The binder covers a surface of strands and loops, mixing hydrophobic side chains with serines and threonines, on a phage tail fiber protein from Micromonosporaceae. The target may be a single domain of that protein.

Target sequence: MPAIVQAQANKILDLTLGTSSPTMFTGAAKVRLTTGTAPTATTAGTELTGTGYTAGGSTITFSAASAGATTGPTSTLQWTNSSGGSWSIVGVEIWDSAGTPLRWWYGTFTGQPITVAAGNIFQISVGAISVSLS

Starting minibinder, 78 residues: SEELAERKIKRLQELAKEKPDVSLFIARIKSKSGGYTYNIDYSAGGEEEKSEFPVVSKDEEEEFEELLEEIIEEIASQ

Predicted structure:
Amino acid sequence: MPAIVQAQANKILDLTLGTSSPTMFTGAAKVRLTTGTAPTATTAGTELTGTGYTAGGSTITFSAASAGATTGPTSTLQWTNSSGGSWSIVGVEIWDSAGTPLRWWYGTFTGQPITVAAGNIFQISVGAISVSLS
Amino acid sequence: SEELAERKIKRLQELAKEKPDVSLFIARIKSKSGGYTYNIDYSAGGEEEKSEFPVVSKDEEEEFEELLEEIIEEIASQ
């Protein structure tokens, strides 16, 4: 399940406890696919590369939060592996669109690495990602 | 059918949106030949995360639909 990046959790604490007014999530949410070493709360994963994948991530939208949770995407996302080789997907990350984009959320698939052979399609369907703060 | 499975996935999304103890993390790989492989990570009612990795042939979707219904029933009972 996706978890919040530690630096961003600190901003939420500082903002909501009156410690400071840090800059929050800026612009559109971008979902990145990761390969290699799994992302952590403090360390970004390696972004996937190759034809059929958009560097910097693809726009993702989530439903309005309710009861401390949300789900997304609100429309299916897909990537066709046109690279001529195999993709090895470990997880996802949610990045913002600041001038220097920041990582806000990360998650690893339990079945990682997920192999996507050349010509096959990786999909994240409607509501396939739950995100919560509790 | 693929349409019925998509409706059940949408039902899972609605449950996860309404229930704070329910989480989903699902990916699908669609092959050129029309089959699917899934990674389904889910949790319900504060229970430990569970995972299913079905391989679904184009003509054998009924078993996948039954698996999705089992997950829906588990989550709804929380």

Every structure and binding outcome here is a computer prediction, and none is measured. The binder's first strand pairs backbone to backbone with the target, flanked by its first helix and second strand. Each trial makes replacements in the working design, the best so far. Residues belong to the binder unless marked as the target's.

Problem: Is V22W predicted to bind better or worse than the working design?

Solution: Far worse. V22, in the loop before the first strand, only grazes target S130. Tryptophan may be too bulky here, but the variant yields no reliable bound structure to check.

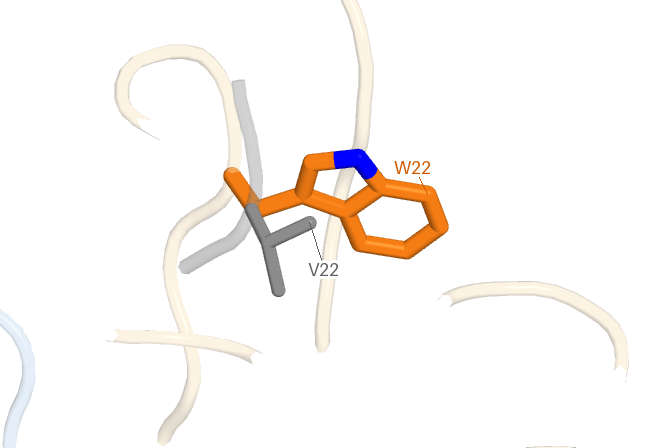
V22W laid onto the earlier pose, with no target residue near enough to draw; close-ups show old side chains gray, new ones orange and target residues blue. Each close-up shows one of several predicted models, with close polar atoms joined by dashes; the description keeps to bonds found in a majority of the models.

Problem: What is the predicted verdict on A16S?

Solution: Unfavourable, with weaker binding. Helix residue A16 lightly touches target T71 and S130. Serine adds a hydrogen bond to target S130, but E49 and S51 lose their contacts with target M1 and T110. A new hydrogen bond need not improve the whole interface.

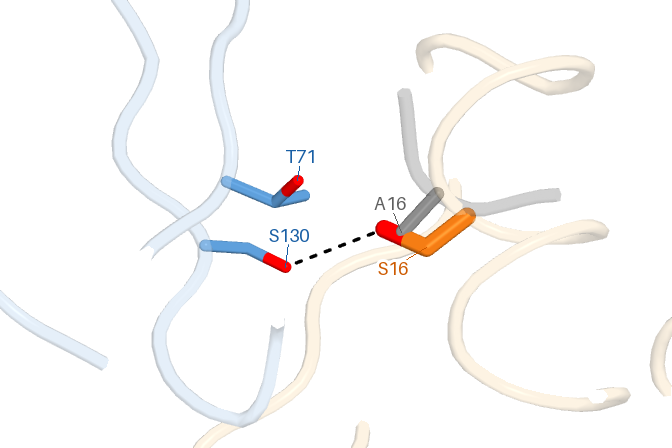
A16S with target T71 and S130.

Problem: Is S23T a predicted upgrade?

Solution: No, a large downgrade. Either side chain rests on target M1, but P20 loses target A67, and F25 loses target P2 and G107. Threonine's extra methyl group may shift the start of the first strand.

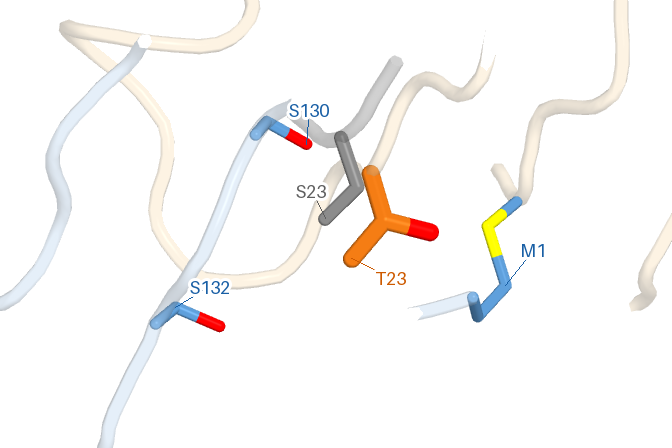
S23T with target M1, S130 and S132.

Problem: After A16I+P20L, is the binder expected to attach better?

Solution: No, far less well, and no dependable complex emerges. A16 lies near target T71 and S130, while loop residue P20 sits against target A67. Crowding or the loss of proline's rigidity could be responsible.

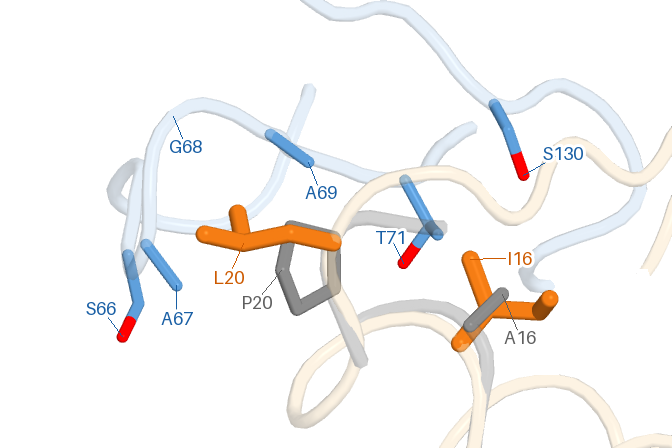
A16I+P20L laid onto the earlier pose, near target A67, T71 and S130.

Problem: Is there a predicted binding penalty from L24F+D41T?

Solution: Yes, a large one. F24 keeps the backbone bonds to target S130 and adds packing there and on target A128. On the second strand, T41 retains only the backbone-directed bond from D41's contacts with target T110. N39 and S51 also lose hydrogen bonds nearby. That side may loosen, though neither replacement is tested alone.

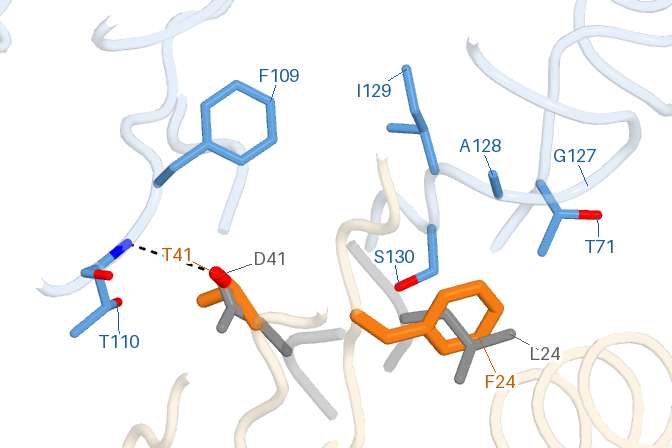
L24F+D41T with target T110, A128 and S130.

Problem: Is Q13G best tagged better, worse or tie for predicted binding?

Solution: Better, and it enters the working design. Q13 lies against target G127, whereas glycine's backbone hydrogen-bonds to target T71. Along the same helix, E6 gains a bond to target S125, and I9 and K10 pack on target A128 and V126. Removing the side chain seems to let the helix settle closer, outweighing contacts lost by N39 and E49.

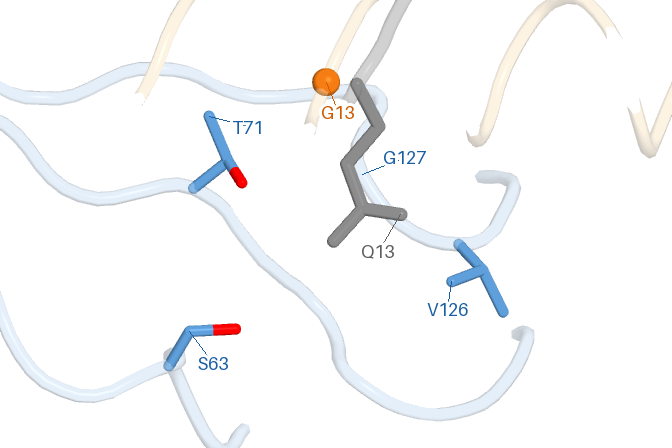
Q13G with target T71, V126 and G127.

Problem: Does K17R+I29V+S31N make predicted binding better or worse?

Solution: Better, and all three carry forward. On the helix, R17 keeps lysine's contacts with target S63, A64 and S66, and its broader tip also reaches target T70. On the first strand, V29 keeps target V116 but gives up target I114. N31 hydrogen-bonds to target N120, which serine only brushes. The credit cannot be divided.

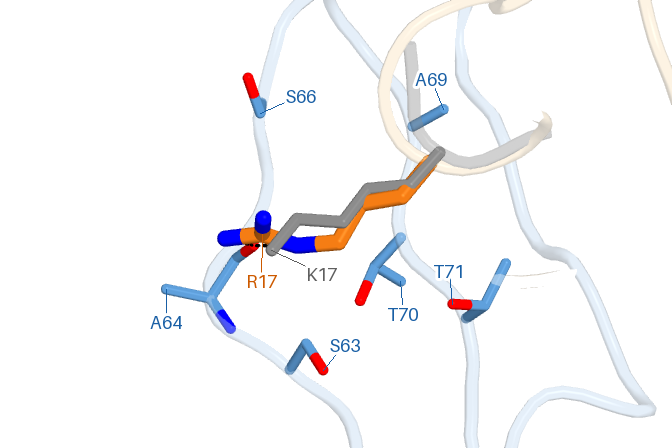
K17R with target S63, A64, S66 and T70.

Problem: What verdict do the predictions give R28Y+N31G+N39L?

Solution: Unfavourable; binding weakens. Y28 preserves arginine's contacts with target Q123. G31 loses the bond to target N120, and L39 still packs on target I114 but drops the bond to target G111's backbone. D41 also loses some contact with target T110. Removing the amide side chains plausibly contributes.

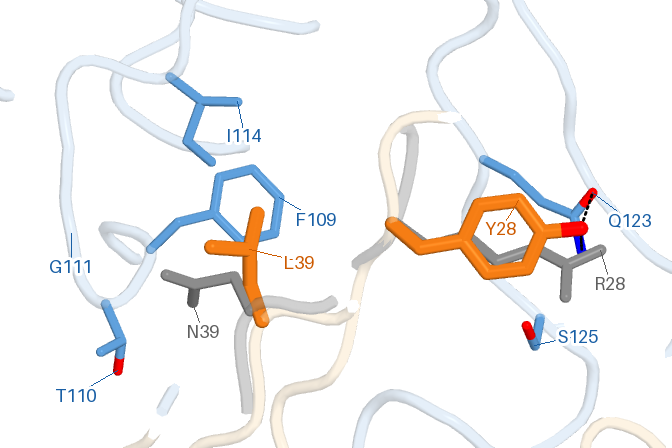
R28Y and N39L with target G111, I114 and Q123.

Problem: Is I9Q an upgrade for predicted binding?

Solution: No, a steep downgrade. Isoleucine packs on target A128, while glutamine lies against target V126 instead. E6 and K10 lose their contacts with target S125 and V126, suggesting that the hydrophobic side chain helps seat the helix.

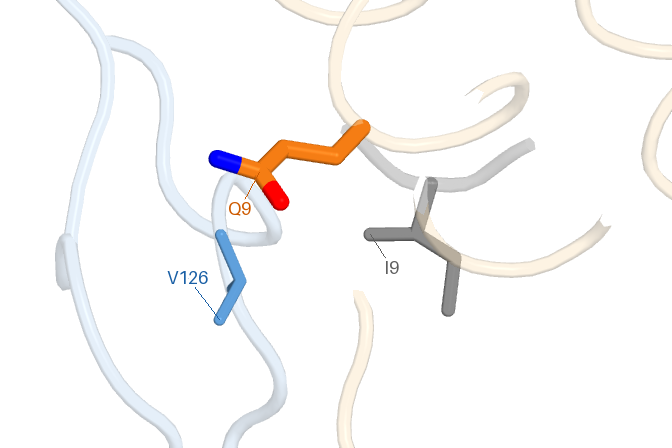
I9Q with target V126, the old binder laid onto the new pose.

Problem: With I9S, does the modelled binder attach better than before?

Solution: No, less well. Serine touches target V126 and hydrogen-bonds to its backbone, but the packing on target A128 and E6's bond to target S125 disappear again. A polar contact apparently cannot replace isoleucine's fit.

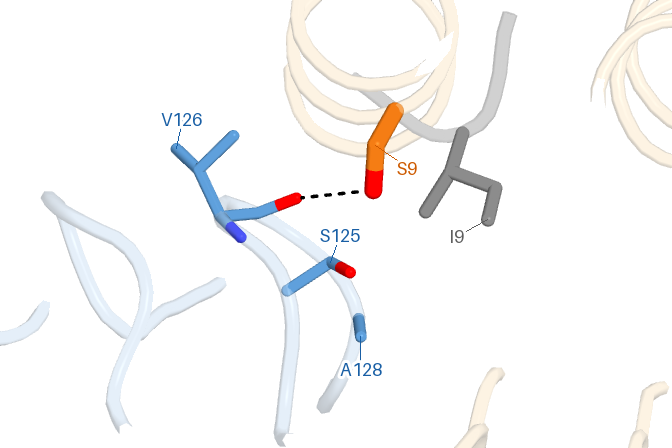
I9S with target S125, V126 and A128.

Problem: Does F25D+K30Y carry a computed binding penalty?

Solution: Yes, a heavy one. F25 nestles among target M1, P2, V92, G107, T108, F109 and I129. Aspartate, short and charged, scarcely touches this largely hydrophobic pocket. Y30 preserves lysine's pairing and packing with target I121, so the emptied pocket is the likelier cause.

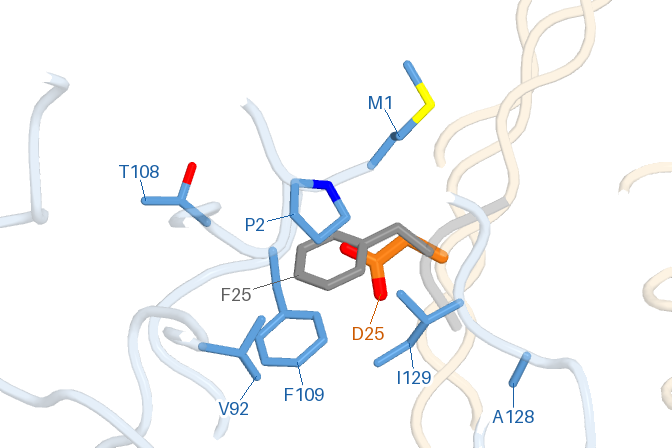
F25D with target M1, P2, V92, F109 and I129.

Problem: Which predicted tag fits Y36F+D41N: better, worse or tie?

Solution: Better, and both join the working design. Either ring at second-strand position 36 only skims target Q123. N41 keeps a hydrogen bond to target T110 but sheds aspartate's other contacts there. Elsewhere I9, V29 and N39 gain packing on target S125, N120 and F109, while F25 loses a backbone bond to target A128. These mixed changes do not single out a cause.

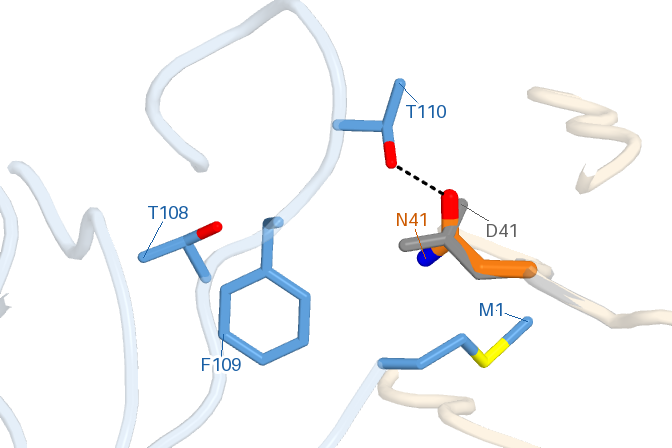
D41N with target T108, F109 and T110.

Problem: Is F25L expected to bind better or worse?

Solution: Neither; it is about the same, so F25 stays. Leucine keeps target P2, G107, T108 and F109 but loses target M1, V92 and I129, and I9 loses its packing too. The pocket seems to accept a smaller side chain that remains hydrophobic.

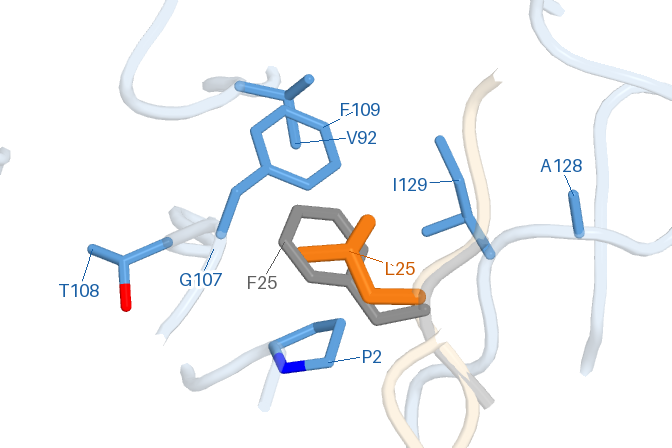
F25L with target P2, V92, F109 and I129.

Problem: What is the computed verdict on R17H+E49A?

Solution: Unfavourable, with reduced binding. H17 trades contact with target S66 for packing and a hydrogen bond at target T71, while G13 loses its own bond to that threonine. In a loop, A49 gives up glutamate's contact with target M1. Either a shifted helix or that lost contact could matter.

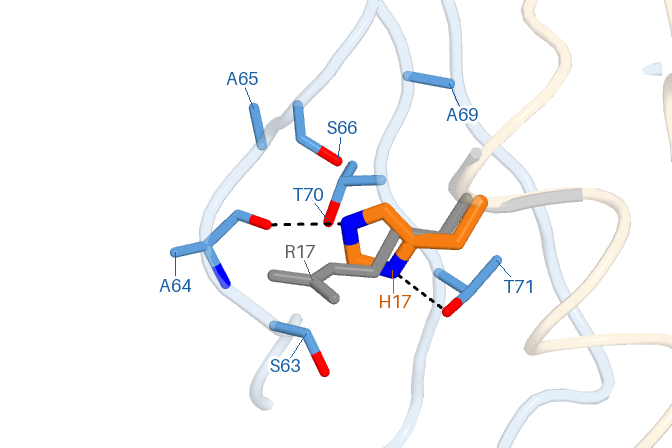
R17H with target S63, A64, S66, T70 and T71.

Problem: Do the predictions make P20L+L24R an upgrade?

Solution: No, a major downgrade, with no trustworthy bound structure. P20 meets target A67 and S132, and L24 pairs with target S130. Both variants containing P20L fare this way, which casts suspicion on it, but it is never tried alone.

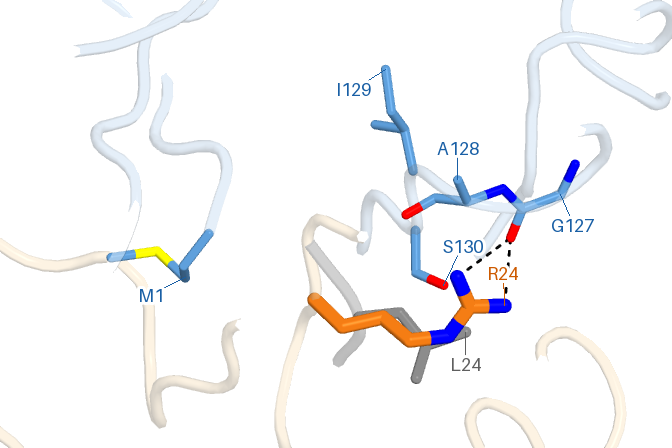
L24R with target A128, I129 and S130.

Problem: After F25L+P54V+V55T, is attachment predicted to improve?

Solution: No, it is about as before, and the working design stands. L25 makes the same reduced pocket contacts as it does alone. Loop positions 54 and 55 have no lasting target contact before or after, consistent with their adding no evident effect.

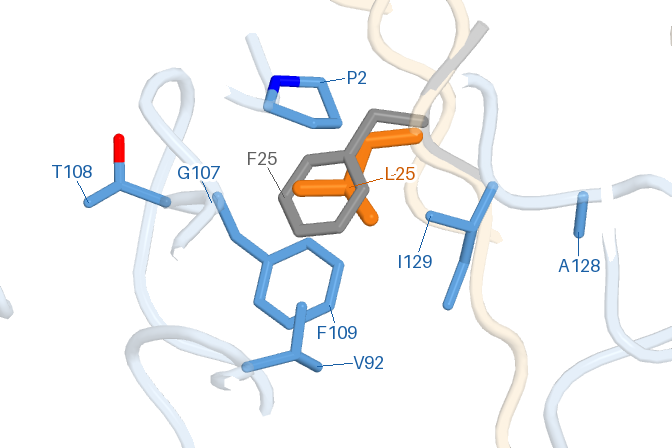
F25L with target P2, G107, T108 and F109.

Problem: Is a binding penalty expected from E6T+K30G+F53A?

Solution: Yes, a severe one. The shorter T6 loses the bond to target S125. G30 keeps its backbone pairing with target I121 but loses packing there and on target Q123. A53 forfeits a faint touch on target T110. Glycine may also destabilize the strand, though the effects cannot be separated.

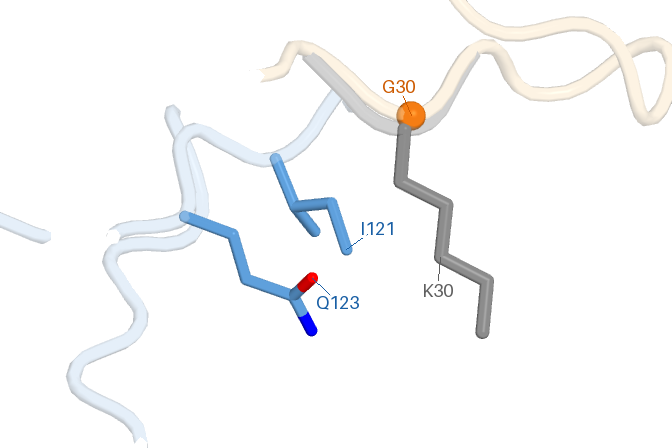
K30G with target I121 and Q123.

Problem: Is the predicted tag for I9A+V29L better, worse or tie?

Solution: Worse, by a wide margin, and no credible complex is found. I9 packs on target S125 and A128, and V29 on target V116 and N120. Trimming I9 fits the earlier losses at that position, but the larger leucine may contribute too.

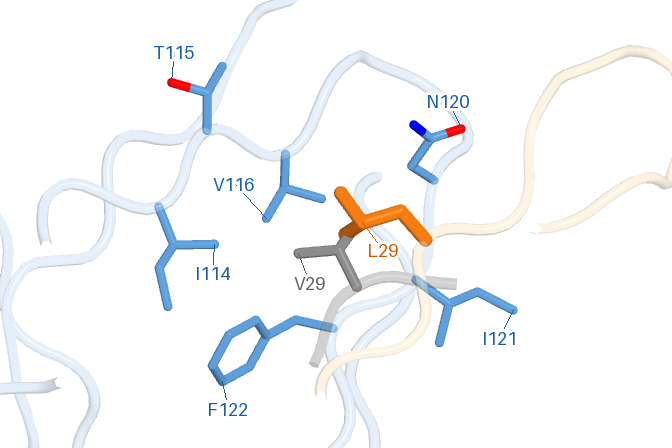
V29L with target I114, V116 and N120.

Problem: Does V29M+F36Y+Y42L give better or worse modelled binding?

Solution: Far worse. M29 keeps valine's contacts with target V116 and N120, Y36 still skims target Q123, and L42 loses a light touch on target M1. These small local changes explain little, though I9, G13 and F25 each lose contact elsewhere, hinting at a wider shift.

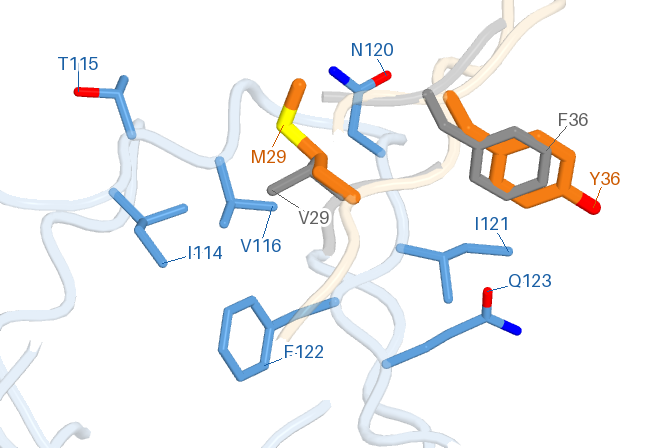
V29M and F36Y with target V116, N120 and Q123.

The best design overall carries Q13G+K17R+I29V+S31N+Y36F+D41N. It is predicted to bind far better than the start, with a confidently modelled interface.

Final sequence: SEELAERKIKRLGELAREKPDVSLFIARVKNKSGGFTYNINYSAGGEEEKSEFPVVSKDEEEEFEELLEEIIEEIASQ

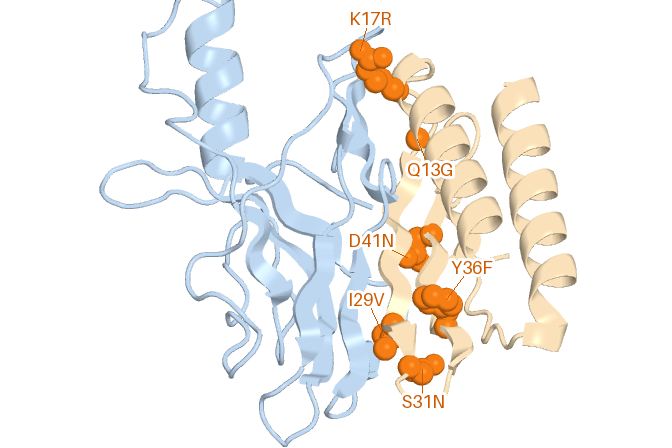
The whole final complex, with the target pale blue, the binder pale orange and side chains that differ from the start as orange spheres.

For this target, the predictions favor a strand whose positions 24, 26, 28 and 30 pair with target S130, A128, Q123 and I121. Position 25 should offer a hydrophobic side chain, phenylalanine or leucine, to the pocket around target F109. They also favor a closely seated helix, with isoleucine at 9 against target A128 and glycine at 13 beside target T71.

Supported only in combination are arginine at 17 against the target loop around A64, valine at 29 on target V116, asparagines at 31 and 41 bonding to target N120 and T110, and phenylalanine at 36. The predictions argue against polar replacements at 9, serine at 16, tryptophan at 22 and threonine at 23. Less certainly, they discourage a charge at 25, replacing P20, and stripping the side chains at 6 and 30.